The target was 4a-hydroxytetrahydrobiopterin dehydratase from Spirochaetota.

Target sequence: MKENNLSTKTCKPCEGTEKPLGKIEVTNFFNSLEGWVLTNEETLLYREYKMKNFMEAIDFINMIAKIAEEQGHHPDLHLINYKFLKIELSTHTIGGLSQNDFIMAAKINEIL

Starting antibody Fv, numbered sequentially along its heavy (H:) and light (L:) chains: VH: QVQLQQSGPDVVRPGVSVKISCKGSGYTFTDYLMHWVKQSHAKSLEWIGVIDTDDGKTKYNQKFKGKAAITVDKSSSTAYLELARLTSEDSAIYYCASRKLFSAMQYWGQGTSVTVSS VL: DIVLTQSPATLSVTPGDSVSLSCRASQTILFMVHWYQQKSHESPRLLIKYADIRESGIPSRFSGSGSGTDFTLSINSVETEDFGMYFCQQSYGKSWTFGAGTKLELK

Modelled complex:
Amino acid sequence: MKENNLSTKTCKPCEGTEKPLGKIEVTNFFNSLEGWVLTNEETLLYREYKMKNFMEAIDFINMIAKIAEEQGHHPDLHLINYKFLKIELSTHTIGGLSQNDFIMAAKINEIL
Amino acid sequence: QVQLQQSGPDVVRPGVSVKISCKGSGYTFTDYLMHWVKQSHAKSLEWIGVIDTDDGKTKYNQKFKGKAAITVDKSSSTAYLELARLTSEDSAIYYCASRKLFSAMQYWGQGTSVTVSS
Amino acid sequence: DIVLTQSPATLSVTPGDSVSLSCRASQTILFMVHWYQQKSHESPRLLIKYADIRESGIPSRFSGSGSGTDFTLSINSVETEDFGMYFCQQSYGKSWTFGAGTKLELK
Repeated sequence: MKENNLSTKTCKPCEGTEKPLGKIEVTNFFNSLEGWVLTNEETLLYREYKMKNFMEAIDFINMIAKIAEEQGHHPDLHLINYKFLKIELSTHTIGGLSQNDFIMAAKINEIL
Repeated sequence: QVQLQQSGPDVVRPGVSVKISCKGSGYTFTDYLMHWVKQSHAKSLEWIGVIDTDDGKTKYNQKFKGKAAITVDKSSSTAYLELARLTSEDSAIYYCASRKLFSAMQYWGQGTSVTVSS
Repeated sequence: DIVLTQSPATLSVTPGDSVSLSCRASQTILFMVHWYQQKSHESPRLLIKYADIRESGIPSRFSGSGSGTDFTLSINSVETEDFGMYFCQQSYGKSWTFGAGTKLELK
């Protein structure tokens, strides 16, 4: 199995003619990714965190925001019941997953 | 007022062990992670490891696995660093330092000098 | 392990000078770098976290910048109380590491 260093890669702007990653590519990237769930017929990645309290969740959101702004690729962030954070990644312009989604997921994993 | 108070200096023979204490006060001890850092004579800093004071889980610098053991006593708000099978290379100042999960090491103890002499 | 290279090793200045201290990582660490000051006979003191966030109570003359592999601590108008050692530290890797430090001293 070829090792992926996803967290060291840089997100690239998505051109309007790109297609979603194929099943083999998704499987390879996903297998190197800890803690995330693949759903919606391989069009969405998500991960859920139970934080200690509200401010810990906000601090985590702010660190995710720094990465997202630097990379130009932004997750959906759902903070519910003050300390439960769900992070969702997809690439709307192509209707599915791109390498950027996996790069962002890997970078988010390194924040902890 | 936050304070990390470390135990006093130790002078020990090679081959024995030493246990350093770090008592936290002025904050909620279990809300913070506790780190240990070594500062050798050349003033270089080395990270030893960290303990989550709430659940006791640890992570170590690979260099210190088998040398260092980090523990915590929640009831006394005290963390411990035990150093085993000491050699002259272990002579250093050892710091405890606490942080919140998404922060850097914001509070530091005064340091504990360990001298290993024959 | 991720190596942090600090330069210069020693920086001799007059109070009022503005200075920049460099920290270079052997691989990307995103923005996961922190800066500490250590004066003679004292414990380290956190100045800047996550490349550019000043810790509460730190004077505004201290600032941080950088991302990826190259990071800078800037001191605008050095004061006499600023002399001492400055260390960068990364929290990206499995093992956290420190730079060897920059000594800021009176010219």

All structures were predicted, and every effect on binding was computed from the modelled interface rather than measured.

The first design carried L:p.Leu30Met in CDR-L1, where the leucine lay against target Lys107 (target residues take no prefix). Computed binding went up sharply, and this design became the incumbent, the running best on which new mutations were made. Methionine touched the same lysine, so the contacts alone did not explain the gain. Its longer, unbranched side chain may have fitted better along the hydrocarbon stem of Lys107.

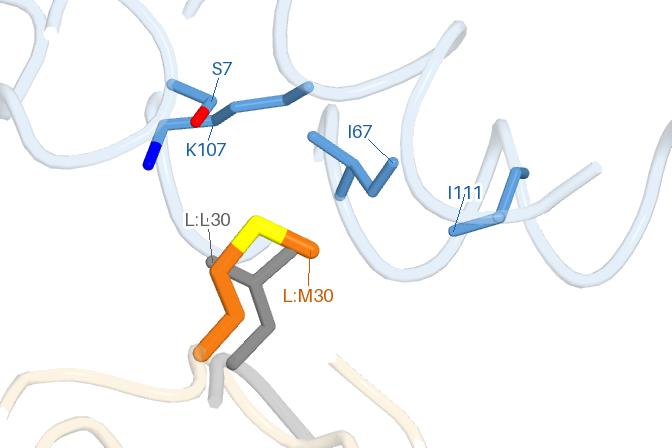
L:p.Leu30Met, with the old side chain in gray, the new one in orange, and target Ser7, Ile67, Lys107 and Ile111 in blue. Dashes in these pictures mark polar contacts in a single prediction; the text counts only contacts that most of the models share.

The next design paired H:p.Leu101Lys in CDR-H3 with L:p.Thr28Val in CDR-L1. The leucine had rested on Glu56 and the threonine on Thr8. The pair was predicted to improve binding, and both mutations were kept. Each new residue retained its predecessor's partner, while H:Phe102 lost contact with Met63. A positive lysine plausibly suited acidic Glu56 better than leucine did, but no salt bridge appeared, and neither mutation could be credited separately.

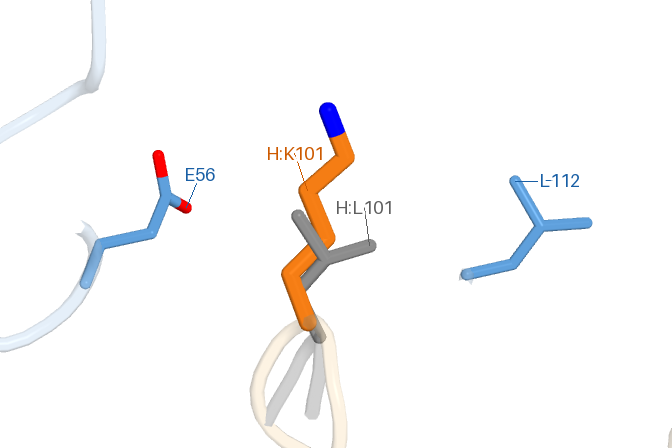
H:p.Leu101Lys beside target Glu56 and Leu112.

L:p.Phe31Leu replaced a CDR-L1 ring that lay on Lys66 and Ile67, both in a target helix. The predicted effect was negative, and the incumbent stood. Leucine reached Lys66 but not Ile67. Other light-chain residues picked up contacts, while CDR-H3 lost some with Glu56 and Asp59. The smaller side chain probably could not span the helix surface as the flat ring had.

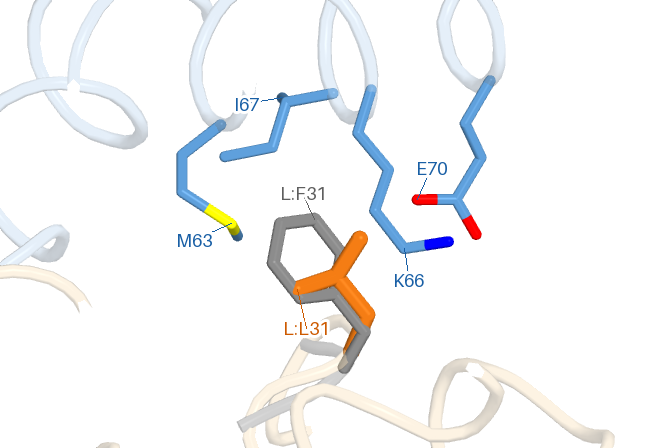
L:p.Phe31Leu with target Met63, Lys66, Ile67 and Glu70.

The same ring on Lys66 and Ile67 was enlarged by L:p.Phe31Trp, together with H:p.Thr30Asn in CDR-H1, where threonine made a backbone hydrogen bond to Lys52. This design was predicted to bind more weakly and was set aside. Asparagine preserved the backbone bond. Tryptophan covered Met63, Lys66, Ile67 and Glu70 and hydrogen-bonded to Glu70, but L:Met30 lost touch with Ile67 and Glu110. The larger ring may have gained its contacts at its neighbour's expense, although a cost from the asparagine could not be excluded.

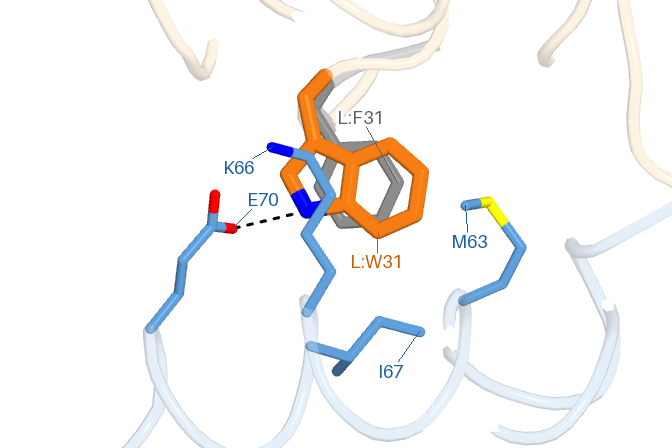
L:p.Phe31Trp with target Met63, Lys66, Ile67 and Glu70.

H:p.Phe102Tyr in CDR-H3 was then combined with L:p.Met32Leu in CDR-L1. The phenylalanine sat among Met51, Glu56, Asp59, Phe60, Ile111 and Leu112, sharing a main-chain hydrogen bond with Leu112, and the methionine touched Ile111. Computed binding went up, making this the new incumbent. Tyrosine kept all of phenylalanine's contacts, leucine lay against Glu110, and L:Phe31 now reached Ile111. A hydroxyl-bearing ring may have suited this mixed hydrophobic and acidic site, or the repacking of CDR-L1 may have supplied the gain.

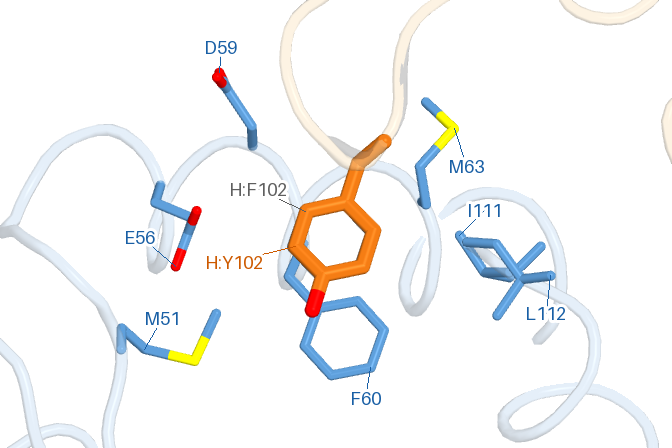
H:p.Phe102Tyr among target Met51, Glu56, Asp59, Phe60, Ile111 and Leu112.

In CDR-L2, L:p.Asp52Trp changed an aspartate that formed a salt bridge with Lys66. The mutation was predicted to impair binding and was not kept. Tryptophan leaned against the same lysine, but contact with a neutral ring apparently did not repay the loss of the charge pair.

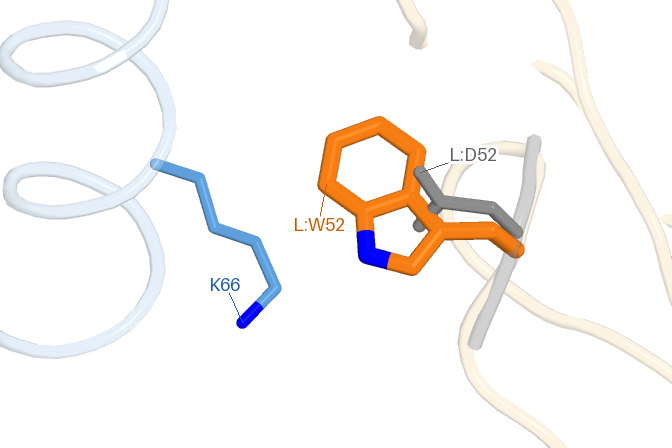
L:p.Asp52Trp next to target Lys66.

Another design joined H:p.Ser103Met in CDR-H3 to L:p.Phe31Asp. The serine only grazed Leu112, whereas the phenylalanine covered Lys66, Ile67 and Ile111. Computed binding went down steeply, leaving the incumbent in place. The binder shifted on the target, with methionine meeting Asp59 and aspartate forming a salt bridge to Lys66. Position L:31 lost both isoleucines, and the salt bridge from H:Asp54 to Lys52 broke. Placing a charge beside hydrophobic residues was a likely cost, though the methionine may have contributed.

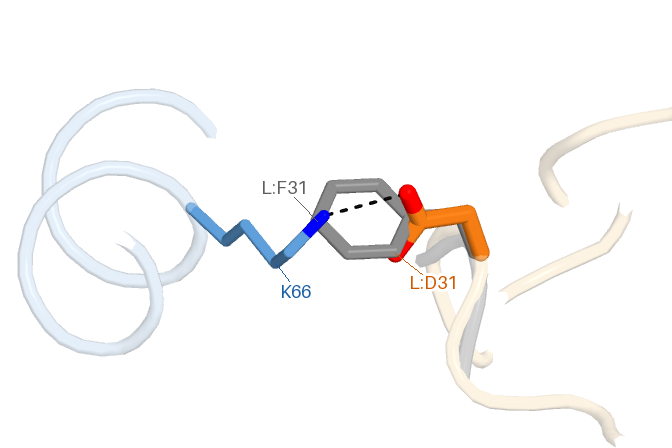
L:p.Phe31Asp near target Lys66, with the old binder laid onto the new pose.

H:p.Lys101Phe and H:p.Tyr102Arg altered adjacent CDR-H3 residues, the lysine on Glu56 and the tyrosine in the site around Met51 and Phe60. The predicted effect was strongly negative, and both were discarded. Phenylalanine contacted Lys52, which lost its hydrogen bond with H:Thr30. Arginine made a salt bridge to Glu56 and a hydrogen bond to the Ile111 backbone, but no longer packed against Met51, Asp59 or Leu112. The new polar bonds may have been a poor substitute for a ring filling the site.

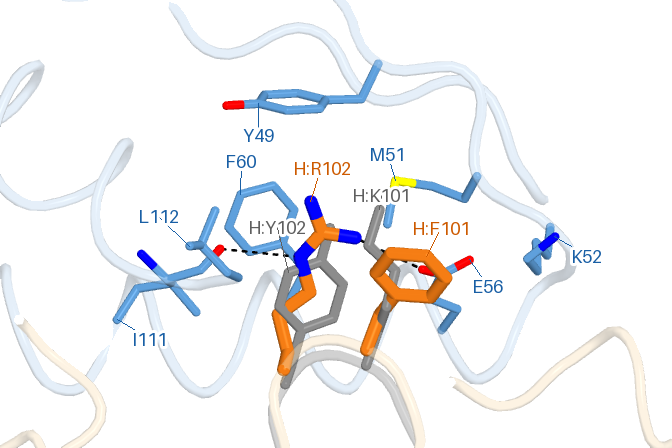
H:p.Tyr102Arg and H:p.Lys101Phe with target Met51, Lys52, Glu56, Phe60, Ile111 and Leu112.

H:p.Leu33Ser, at a CDR-H1 position without a consistent target contact, accompanied the reversion L:p.Met30Leu. In the incumbent, that methionine touched Ile67, Lys107 and Glu110. The design was predicted to bind more weakly and was dropped. Serine likewise found no stable partner, and leucine retained only Glu110, although L:Tyr50 gained a hydrogen bond to the Leu112 backbone. Together with the first design, this suggested that methionine's reach mattered.

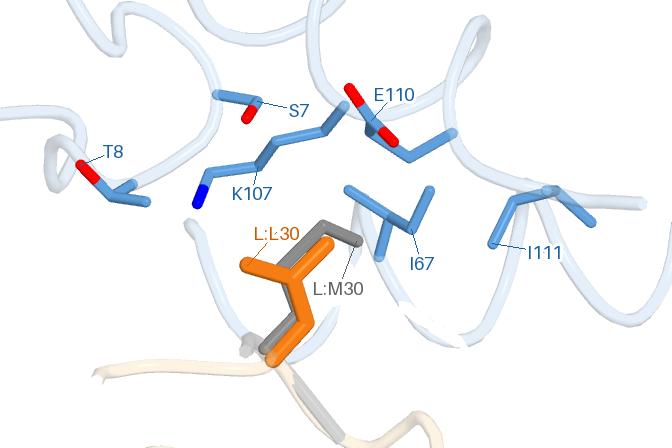
L:p.Met30Leu with target Ile67, Lys107, Glu110 and Ile111.

Next came H:p.Asp31Glu in CDR-H1 with H:p.Tyr102Gly. The aspartate lightly touched Lys52 and Asn53, while the tyrosine occupied its broad site between Met51 and Leu112. These mutations were predicted to impair binding severely, so the incumbent remained. Glutamate hydrogen-bonded to Asn53, but glycine merely brushed Leu112, and the hydrogen bonds from H:Thr30 to Lys52 and from H:Arg99 to Leu112 disappeared. Removing the ring probably emptied the site and may also have loosened the loop.

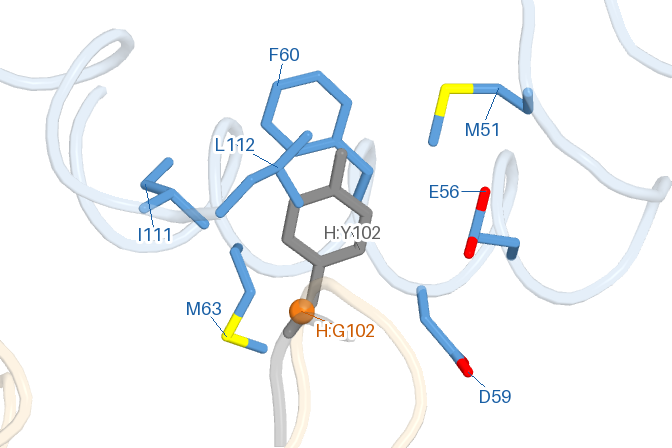
H:p.Tyr102Gly among target Met51, Glu56, Asp59, Phe60, Ile111 and Leu112.

Within CDR-H3, H:p.Arg99Lys was tried with H:p.Lys101Gln. The arginine had hydrogen-bonded to the backbone of Leu112, and the lysine had lain against Glu56. Computed binding went down, and neither mutation was retained. The new H:Lys99 scarcely reached Leu112, glutamine stayed on Glu56, and H:Asp54 lost its salt bridge to Lys52. Shorter reach at H:99, loss of positive charge at H:101, or both could have been responsible.

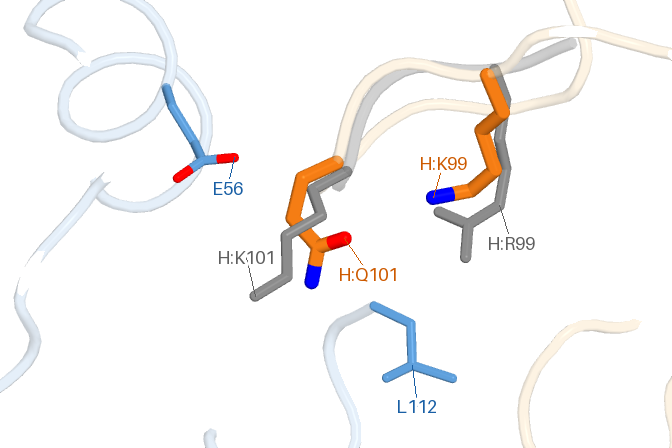
H:p.Lys101Gln and H:p.Arg99Lys beside target Glu56 and Leu112.

L:p.Phe31Glu, made alone, put an acid in place of the ring on Lys66, Ile67 and Ile111. This design was predicted to bind far more weakly than the incumbent and was rejected. The binder could not be placed reliably, so no new contacts could be assigned. A carboxylate is costly to remove from water and presumably suited the isoleucines poorly, despite the nearby lysine.

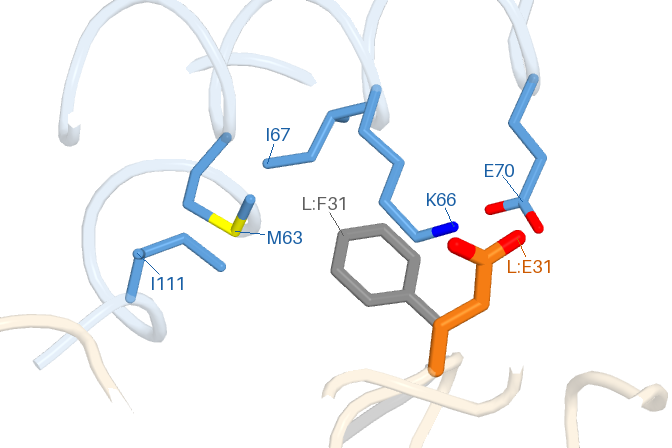
L:p.Phe31Glu laid onto the earlier design's pose, with target Lys66, Ile67, Glu70 and Ile111.

H:p.Arg99Tyr exchanged the arginine that bonded to the Leu112 backbone for an aromatic residue. The predicted effect was negative, and arginine stayed. Tyrosine also made that hydrogen bond and lay against Leu112, while H:Lys101 moved from Glu56 to Leu112 and H:Ser103 met Asp59. Since Leu112 ended the target chain, arginine may have offered a useful combination of reach and charge near the terminal carboxylate, which neither lysine nor tyrosine fully matched.

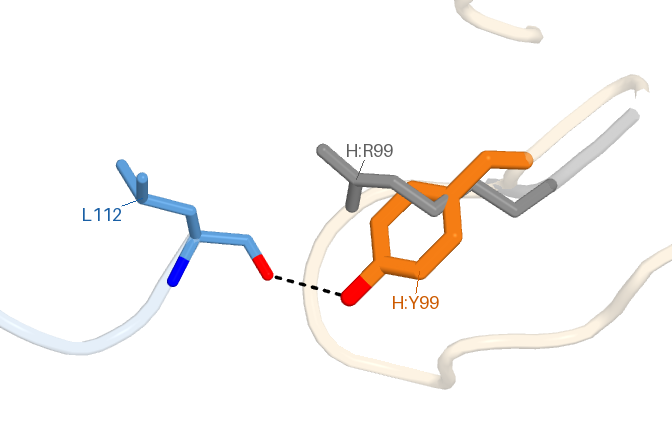
H:p.Arg99Tyr next to target Leu112.

H:p.Arg99Tyr was also tested with H:p.Asp31Ser, changing both the arginine bonded to Leu112 and the aspartate that skimmed Lys52 and Asn53. Computed binding went down markedly, and the incumbent held. Tyrosine made the same contacts as before, and serine only brushed Asn53. H:Lys101 again left Glu56, but now H:Asp54 also lost its salt bridge and H:Tyr102 its main-chain bond. The larger drop than with tyrosine alone implicated the serine, perhaps because it removed negative charge near Lys52.

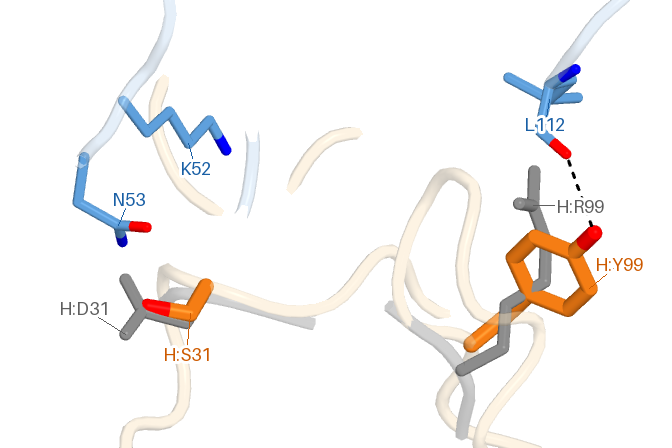
H:p.Arg99Tyr and H:p.Asp31Ser with target Lys52, Asn53 and Leu112.

L:p.Phe31Ile was paired with L:p.Tyr92Lys in CDR-L3. The phenylalanine had contacted Lys66, Ile67 and Ile111, and the tyrosine had hydrogen-bonded to Ser7 while resting on Glu110. The combination was predicted to impair binding greatly and was not adopted. Isoleucine missed Ile111, and lysine lost the Ser7 bond, touching Glu110 without forming a salt bridge. The loss of either ring could have contributed.

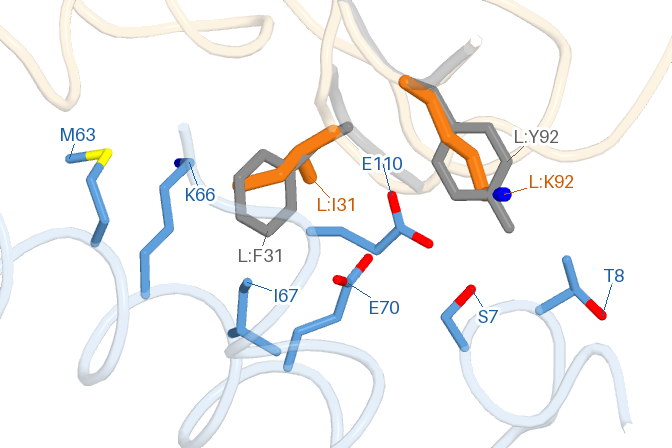
L:p.Phe31Ile and L:p.Tyr92Lys with target Ser7, Lys66, Ile67 and Glu110.

H:p.Tyr102Asn and L:p.Phe31Glu put polar side chains in place of the rings at the Met51 and Phe60 site and on Lys66, Ile67 and Ile111, respectively. The predicted effect was strongly negative, and the incumbent was unchanged. No dependable arrangement of the complex emerged. Because the glutamate alone had already given such a result, this design said little about the asparagine.

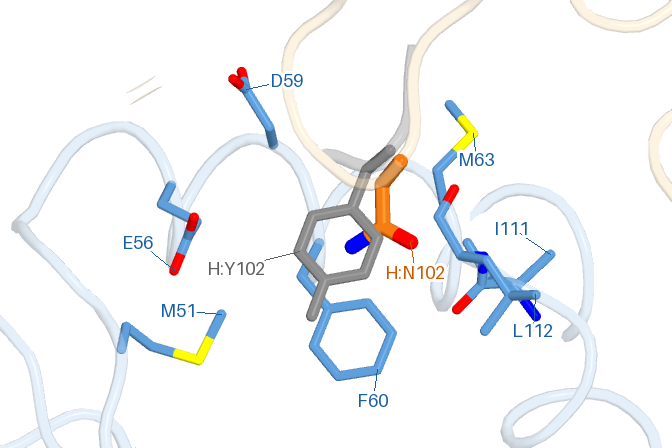
H:p.Tyr102Asn laid onto the earlier design's pose, with target Met51, Glu56, Phe60 and Leu112.

L:p.Phe31Ile returned alongside L:p.Ser91Gly in CDR-L3, replacing the ring on Lys66, Ile67 and Ile111 and a serine in marginal contact with Glu110. Computed binding went down, and both mutations were left behind. Glycine remained marginal, isoleucine touched only Lys66, and H:Tyr102 lost Asp59. An aliphatic residue again seemed to cover less than phenylalanine. The steeper drop when isoleucine came with L:p.Tyr92Lys hinted that L:Tyr92 mattered too, though the glycine's own effect was unknown.

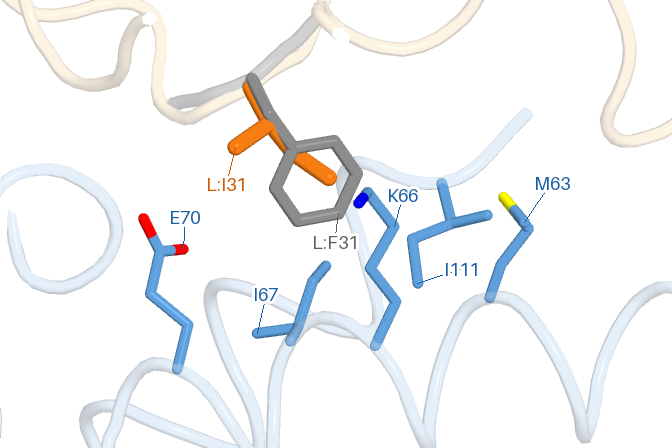
L:p.Phe31Ile with target Met63, Lys66, Ile67, Glu70 and Ile111.

In CDR-L1, L:p.Val28Thr was combined with L:p.Met30Glu. The valine lay on Thr8, and the methionine on Ile67, Lys107 and Glu110. This design was predicted to bind much more weakly and did not replace the incumbent. Threonine kept Thr8. Glutamate formed a salt bridge with Lys107 but gave up Ile67 and Glu110, and L:Phe31 lost Ile111. The charge pair probably could not offset the lost packing, especially with acidic Glu110 nearby.

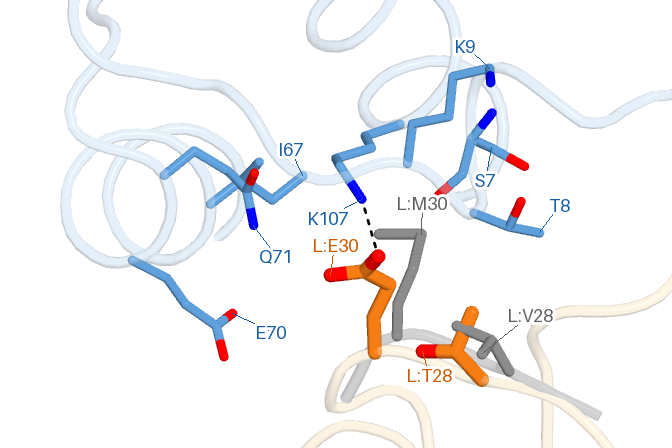
L:p.Met30Glu and L:p.Val28Thr with target Thr8, Ile67 and Lys107.

The best design overall was the fifth, carrying H:p.Leu101Lys, H:p.Phe102Tyr, L:p.Thr28Val, L:p.Leu30Met and L:p.Met32Leu. It was predicted to bind far more tightly than the starting antibody, and its interface was modelled with confidence.

Its sequence: VH: QVQLQQSGPDVVRPGVSVKISCKGSGYTFTDYLMHWVKQSHAKSLEWIGVIDTDDGKTKYNQKFKGKAAITVDKSSSTAYLELARLTSEDSAIYYCASRKKYSAMQYWGQGTSVTVSS VL: DIVLTQSPATLSVTPGDSVSLSCRASQVIMFLVHWYQQKSHESPRLLIKYADIRESGIPSRFSGSGSGTDFTLSINSVETEDFGMYFCQQSYGKSWTFGAGTKLELK

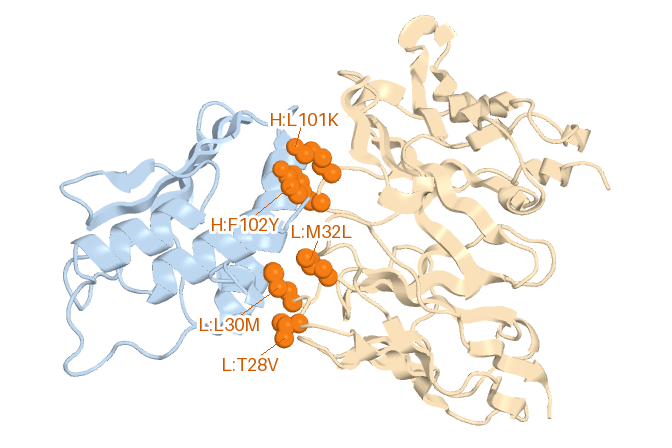
The whole final complex, with the target in pale blue, the binder in pale orange and the side chains that differ from the start as orange spheres.

Against this target, the predictions favored two aromatic anchors and a flexible hydrophobic side chain. These were tyrosine or phenylalanine at H:102 in the site around Met51, Phe60 and Leu112, phenylalanine at L:31 across Lys66, Ile67 and Ile111, and methionine at L:30 against Ile67, Lys107 and Glu110. The methionine was the only gain traced to a single mutation. Lysine at H:101, valine at L:28 and leucine at L:32 were favored as members of pairs, as was tyrosine over phenylalanine at H:102.

Around this core, the predictions favored keeping complementary polar groups: L:Asp52 at Lys66, H:Asp54 and probably H:Asp31 near Lys52, H:Arg99 at the Leu112 backbone, and probably L:Tyr92 at Ser7. They disfavored designs that removed either anchoring ring, enlarged the one at L:31, or put a charge at L:30, L:31 or H:102. Even where such a charge formed a new salt bridge, hydrophobic packing was lost and computed binding went down.